Side-chain replacements in a minibinder against a bacterial cupin

The target is a bacterial cupin type-1 domain-containing protein.

Target sequence: MTTPQARLFPDAGAIPNNPRLPLLVYAGAVPADAGAIEALFRRNGWRPAWRYGVYPFPHYHSTAHEVLGVYRGSARIRLGHDAGEVFEVRAGDVIVIPAGVGHQNLGSSPDFHVVGGYPDGQSADLLRGEPGERPAADGRIAAVPLPSGDPVFGPDGPLAREWKLPAAEKSR

Starting minibinder sequence: MSREEFAEKVVEAAEESLEENGIDAEELIEFIEENFDEFIEELIDVREGMGIYGELSEEEFYALAGQVAIRLYGKKKAEQ

Computed backbone of the complex, before any changes:
Amino acid sequence: MTTPQARLFPDAGAIPNNPRLPLLVYAGAVPADAGAIEALFRRNGWRPAWRYGVYPFPHYHSTAHEVLGVYRGSARIRLGHDAGEVFEVRAGDVIVIPAGVGHQNLGSSPDFHVVGGYPDGQSADLLRGEPGERPAADGRIAAVPLPSGDPVFGPDGPLAREWKLPAAEKSR
Amino acid sequence: MSREEFAEKVVEAAEESLEENGIDAEELIEFIEENFDEFIEELIDVREGMGIYGELSEEEFYALAGQVAIRLYGKKKAEQ
């Protein structure tokens, strides 16, 4: 359990996804404890914002990347909208969602909870794939800054390689 | 109903979520009042996404509003 699953999702029409940054899913990578997950994310430059679930309708964020750390229960989450896949996630899993990537809760245990957070300096909008969102949303997605590092493993972690972070080349 | 009375009902319905998130109830009431237009816009957008138009019980409505308020509050704090 040392390498996250990485998925690059093509444009899904109503929801753009991200043509350059893969979604990352880390199975069993964190303790099932909200405070511990929050401390970990914060330490790695991803500010925890809330403890909540995932909305049951398709949505995406054009202004921020997002990290979810599952600390309770389980869920089936569609990532990448119509061009994506359904992932079964549970307590201990982490999902890194690039700006633009659609997500939707298809069904969850009653106790399903995640810590949600964003790279320092970023804040998420809420878009649902309505007419008129694009191409302005695509422009915002492309302009979202890269994070300083991986929310679970820090500056030299898998995200640095998968997202081709320039800081990773200088962190020796 | 006043913005304050509405915010108080929203926060009352969200008590368990406030505890889960470690959010002070009076602080969230003030947040809702200060960010009322943005909060209402997001609440409407979430309801549209849910496909639930006009048929929520009062309890369900305030619970949903509480979830929206907590998320918006967290996003605003994260911007800082």

Every structure and every verdict on binding comes from prediction, not measurement.

1. With N21D+A78G, in the binder's first and third helices, the modelled interface deteriorates sharply. In the starting sequence, N21 rests against target R51 and hydrogen-bonds to its backbone, while A78 grazes target R47 and A49. Aspartate lacks the donor group of asparagine and glycine tends to loosen a helix, so either could be responsible, but the design cannot be placed reliably on the target. The starting sequence remains the parent sequence.

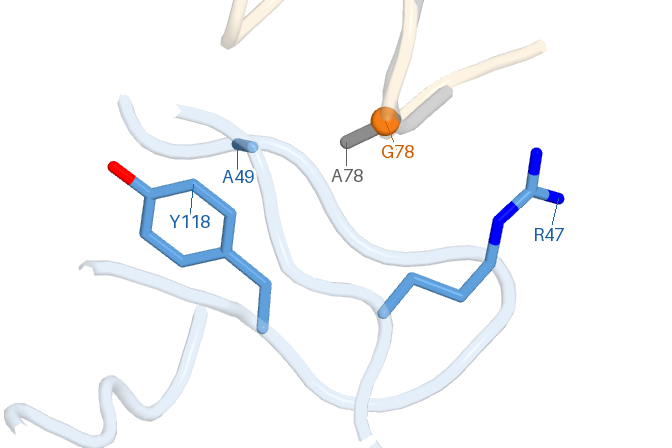
A78G superposed on the parent's pose near target R47, A49 and Y118, with the old side chain gray, the new one orange and target residues blue. The close-ups each come from a single predicted structure, whose polar contacts are dashed; the text goes by what most predictions agree on, which may be fewer bonds.

2. G49E, in the second helix, makes the modelled interface much worse. Binder G49 lies just within reach of target F57 and R128. A glutamate might be expected to pair with that arginine, yet no dependable pose emerges. The position may have too little room for a side chain, and the replacement is dropped.

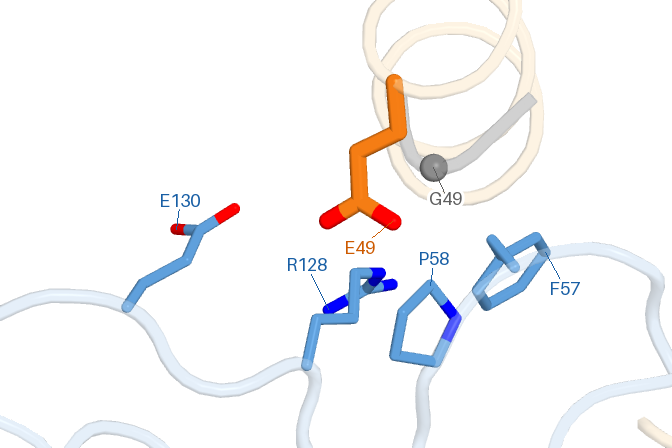
G49E with target F57, P58, R128 and E130.

3. R71Y+G74V changes the third helix, and the modelled interface deteriorates greatly. Binder R71 lies against target W50 and Y55, aromatic residues that suit its flat, positively charged end, and G74 skims target A49. The design removes that charge, adds branched bulk a turn away, and has no well-defined placement. The two effects cannot be separated, and neither replacement is kept.

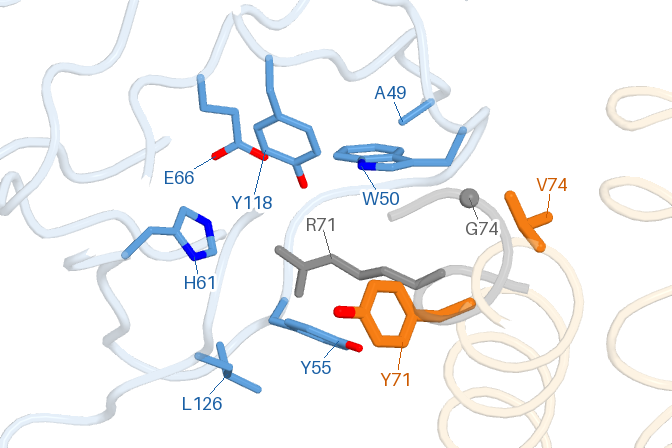
R71Y+G74V with target A49, W50, Y55, H61, E66, Y118 and L126.

4. D45E lengthens an acidic side chain in the second helix, and the modelled interface improves greatly. Like the aspartate, E45 forms a salt bridge and a backbone hydrogen bond with target R128. The gains appear elsewhere: binder S17 now touches and hydrogen-bonds to target Y52, and binder Y53 bonds to the backbone of target P56. The extra methylene plausibly preserves the charge pair while letting the rest of the binder settle more favorably. This design becomes the parent sequence.

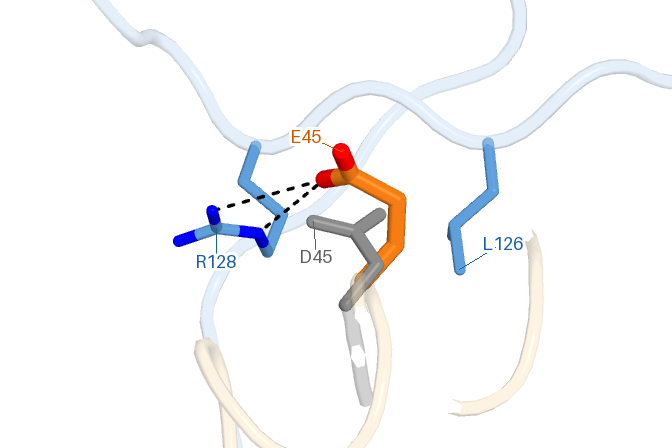
D45E with target L126 and R128.

5. Under E20Y, in the first helix, the modelled interface deteriorates severely. Binder E20 forms a salt bridge with target R72, a hydrogen bond with target Y71 and a backbone hydrogen bond with target R51, and it also lies against target H113. Tyrosine is bulkier and uncharged, so it probably cannot reproduce this network. No trustworthy pose is found, and E20 stays.

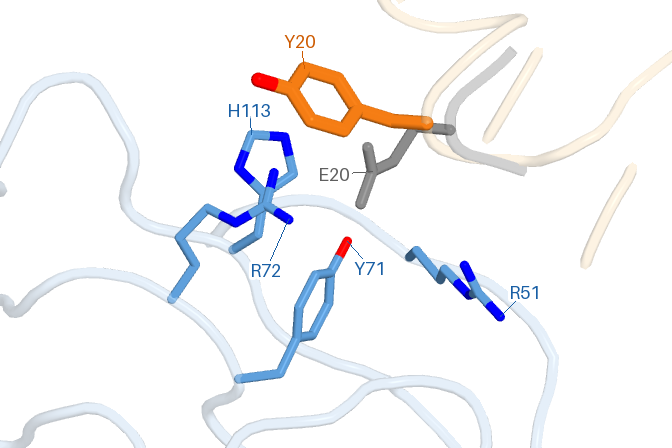
E20Y with target R51, Y71, R72 and H113.

6. G49V puts a branched side chain in the second helix, and the modelled interface deteriorates sharply. As with glutamate, the glycine's glancing contact with target F57 and R128 gives way to an uncertain placement. Since a charged and a nonpolar replacement fare alike, the likelier cause is crowding or a backbone preference for glycine. The parent sequence keeps G49.

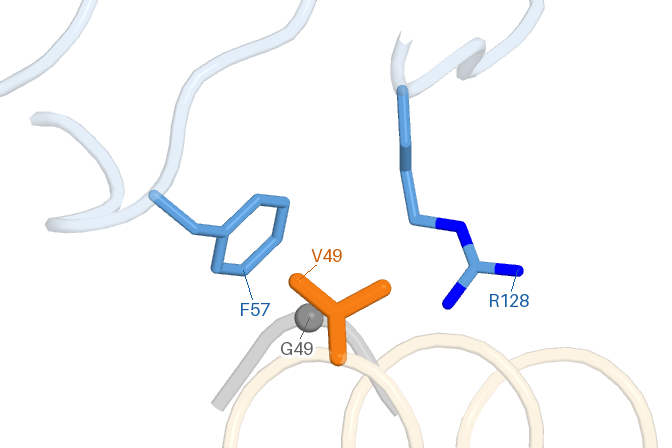
G49V with target F57 and R128.

7. The replacement V46M, also in the second helix, brings a large deterioration of the modelled interface. Binder V46 nestles against the rings of target Y55 and F57, whereas M46 only brushes target Y52, with the binder docked differently. Both side chains are hydrophobic, which suggests that this aromatic patch needs the compact shape of valine as well as its nonpolar character. Valine is retained.

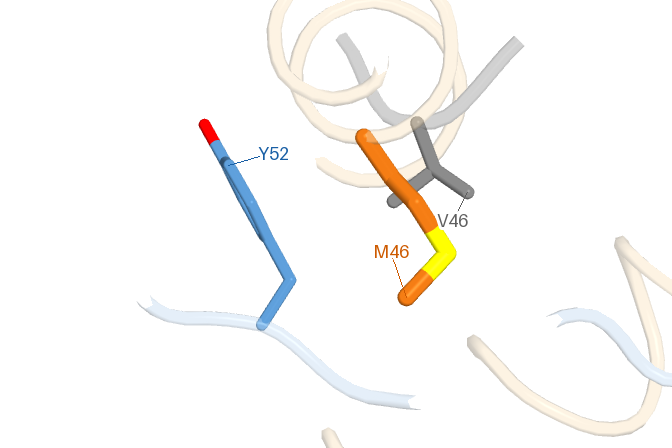
V46M with target Y52, the parent binder superposed on the variant's pose.

8. Q67E+K75D adds two acids to the third helix, and the modelled interface deteriorates. E67 keeps the glutamine's contact with target Y52 and adds a hydrogen bond to it. D75 stays against target Y118 and bonds to it, but loses the lysine's bond to the backbone of target A124. Binder E42 and R71 also gain contacts with target L126 and Y52, respectively. The lost backbone bond or the added negative charge may outweigh these gains, though the contacts do not settle the matter. The pair is discarded.

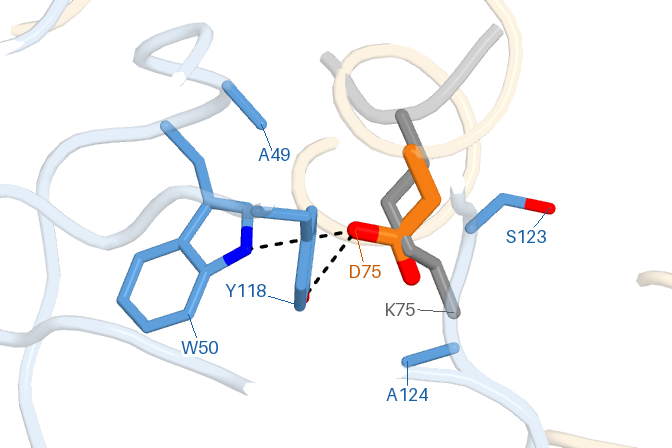
K75D with target A49, W50, Y118, S123 and A124.

9. With Q67M+R71E, a turn apart in the third helix, the modelled interface becomes far poorer. In the parent sequence, Q67 touches target Y52, while R71 lies on target W50 and Y55 and hydrogen-bonds to that tyrosine and the backbone of target G53. Glutamate offers neither hydrogen-bond donors nor a cation for the rings. This could explain the lack of a credible pose, although methionine may contribute. Neither replacement is carried forward.

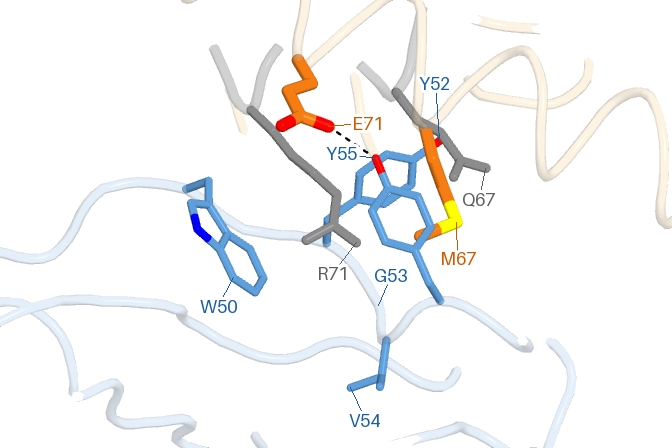
Q67M+R71E with target W50, Y52, G53, V54 and Y55.

10. G74A adds a methyl group to the third helix, and the modelled interface deteriorates greatly. Alanine, like glycine, only skims target A49, but the binder shifts. Binder L64 gains contact with target Y55, while binder E20 leaves target H113, binder Y53 no longer rests on target P56, and binder R71 loses its hydrogen bond to target Y55. Glycine seems to permit a close approach on which distant contacts depend, and it is kept.

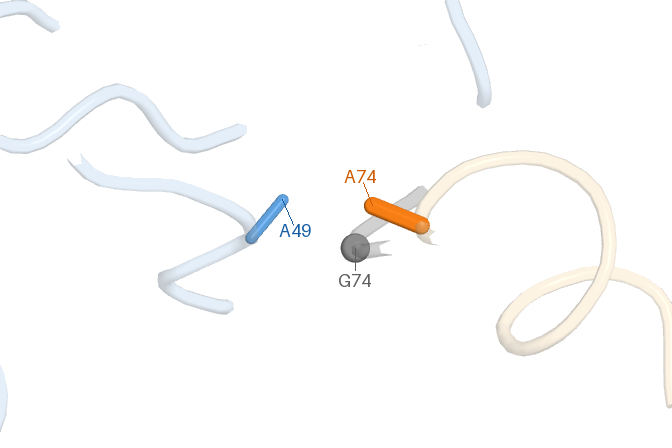
G74A with target A49.

11. G49E+Q67H alters the second and third helices, with a severe deterioration of the modelled interface. Binder G49 had bordered target F57 and R128, and binder Q67 had leaned on target Y52, but the new design has no reliable position. G49E was already damaging alone in the starting sequence, so little can be inferred about histidine. The parent sequence stands.

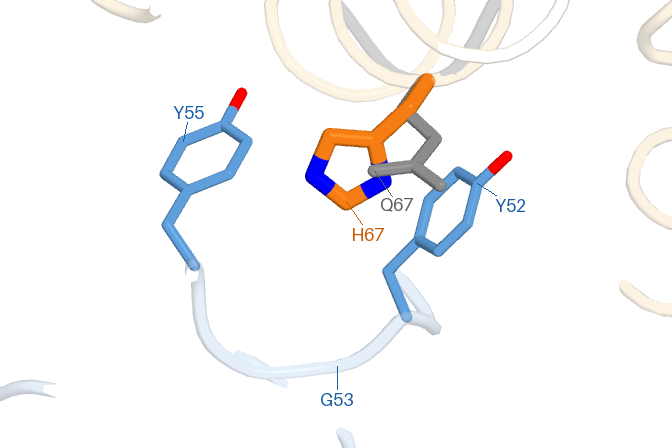
Q67H superposed on the parent's pose, with target Y52, G53 and Y55.

12. For S17G+Q67M, in the first and third helices, the modelled interface again deteriorates sharply. Both original residues touch target Y52, and S17 hydrogen-bonds to it. The binder now adopts another pose, in which M67 meets target Y52 and P56 while G17 has no lasting contact. Loss of the serine hydroxyl is a plausible cause, but this design does not isolate it. Both replacements are dropped.

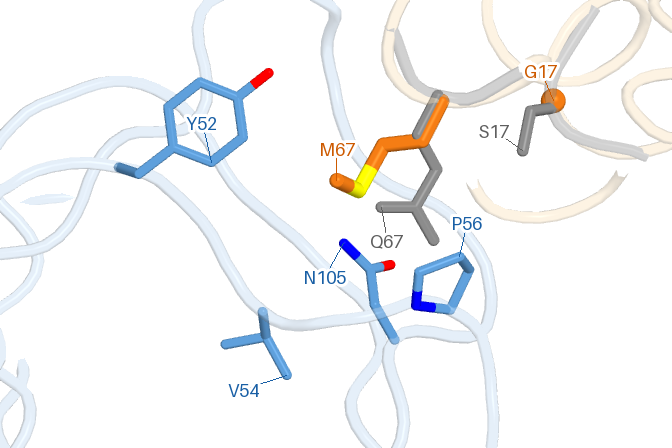
S17G+Q67M with target Y52, V54, P56 and N105, the parent binder superposed on the variant's pose.

13. I70M+R71K changes neighbors in the third helix, and the modelled interface deteriorates greatly. Binder I70 had rested on target Y52, and R71 on target W50 and Y55. In the rearranged complex, M70 grazes target S108 and P110, while K71 touches target Y52 and bonds to the backbone of target F112. Preserving hydrophobicity and charge is evidently not enough, perhaps because the branching of isoleucine or the guanidinium group of arginine matters. The parent sequence is unchanged.

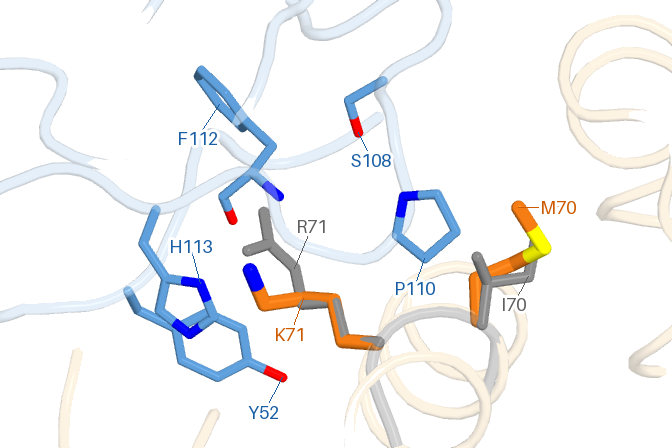
I70M+R71K with target Y52, S108, P110, F112 and H113, the parent binder superposed on the variant's pose.

14. When E20S shortens a side chain in the first helix, the modelled interface deteriorates severely. Serine keeps none of the glutamate's contacts with target R51, Y71, R72 and H113, and the binder docks differently. Taken with E20Y, this suggests that a hydroxyl, on a small or a large side chain, cannot substitute for a carboxylate at this basic patch. E20 is retained.

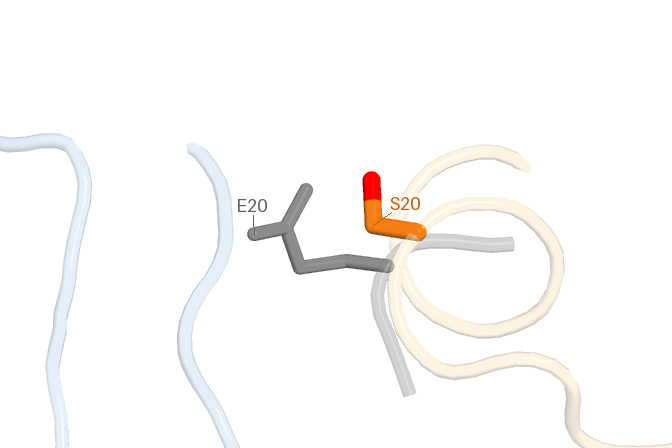
E20S, with the parent binder superposed on the variant's pose and no target residue near enough to draw.

15. S17N, in the first helix, leaves the modelled interface far worse. The serine's hydrogen bond to target Y52 disappears, and in a different pose N17 touches target G107 and bonds to the backbone of target S108. Asparagine is polar but larger, and the glycine tried earlier has no side chain, so the site may call for a small hydrogen-bonding group. Serine stays.

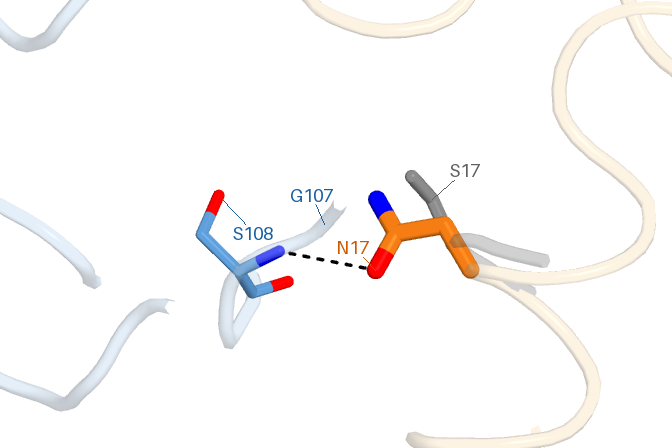
S17N with target G107 and S108, the parent binder superposed on the variant's pose.

16. Q67Y places an aromatic ring in the third helix, and the modelled interface deteriorates sharply. Y67 lies against target Y52 as glutamine did, but binder S17 and I70 both lose their hold on that residue. This particular ring appears to disturb the other partners of target Y52 without finding new contacts of its own. It is not adopted.

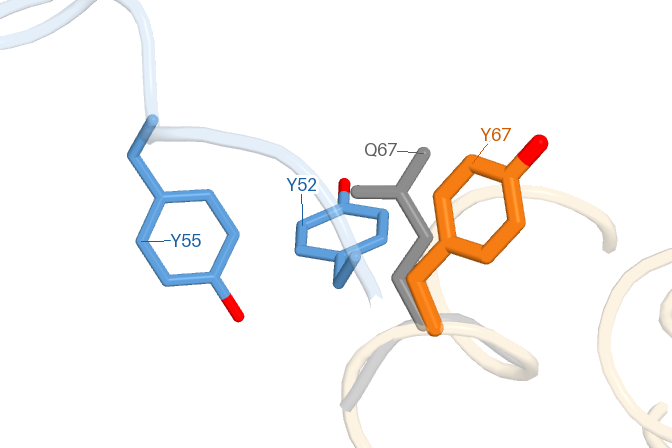
Q67Y with target Y52 and Y55.

17. With E20S+E48D, in the first and second helices, the modelled interface deteriorates greatly. The network around binder E20 is lost, as is the salt bridge from binder E48 to target R128, and neither new residue holds a persistent contact in the altered pose. E20S alone does comparable harm, so the result says little about E48D. The design is set aside.

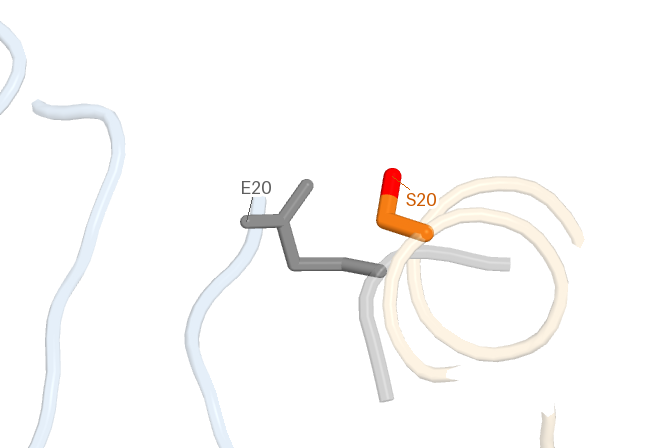
E20S, with the parent binder superposed on the variant's pose and no target residue within drawing range.

18. With E48D+Q67W, in the second and third helices, the modelled interface improves. The shorter D48 gives up the salt bridge and scarcely reaches target R128. Where glutamine touched only target Y52, W67 spreads along the target loop over Y52, G53, V54 and Y55, and binder S17 and I70 keep the contacts they lost with tyrosine. The broad indole plausibly more than repays the missing salt bridge, although neither replacement is tested alone. Both are carried forward.

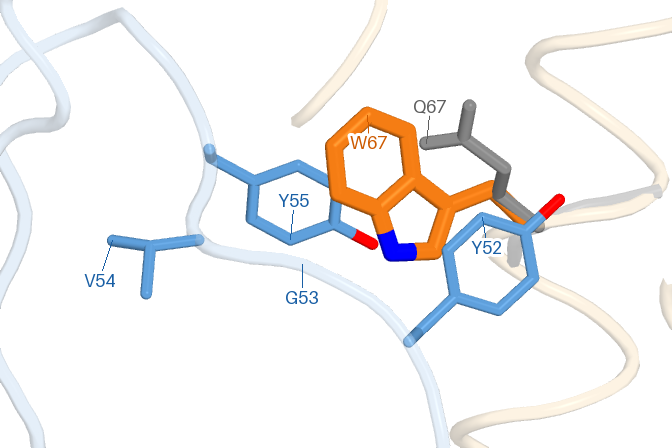
Q67W with target Y52, G53, V54 and Y55.

The best design overall is D45E+E48D+Q67W, whose interface is confidently predicted and far better in the model than that of the starting sequence.

Final sequence: MSREEFAEKVVEAAEESLEENGIDAEELIEFIEENFDEFIEELIEVRDGMGIYGELSEEEFYALAGWVAIRLYGKKKAEQ

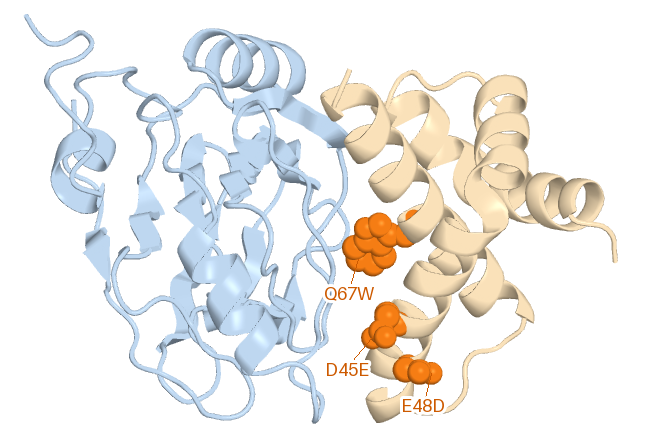
The final complex, with the target pale blue, the binder pale orange and the side chains that differ from the start as orange spheres.

The predictions favor a binder that covers the target's aromatic stretch from W50 to F57 with closely fitted side chains. Target Y52 is held by the small hydroxyl of binder S17, the branched I70 and the broad ring of W67. Binder R71 supplies a flat cation against target W50 and Y55. The compact binder V46 meets target Y55 and F57, while binder M50 and Y53 cover target P56.

Around this center, the predictions favor glutamate at binder position 20, facing target R51, Y71 and R72, and at position 45, facing target R128. The salt bridge from binder position 48 appears dispensable, at least alongside W67. Binder N21, K75, A78 and E79 add hydrogen bonds to target R51, A124, R47 and S123, respectively, though their individual importance is untested.

The predictions disfavor added bulk at binder G49 and G74, even though these glycines hardly contact the target, and they disfavor removing the acid at position 20. Every design that replaces binder R71 also fares badly, although each carries a second replacement. Chemical resemblance is an unreliable guide on this surface: methionine does not stand in for binder V46, nor asparagine for S17, and tyrosine at position 67 harms the modelled interface even though tryptophan there belongs to the best design.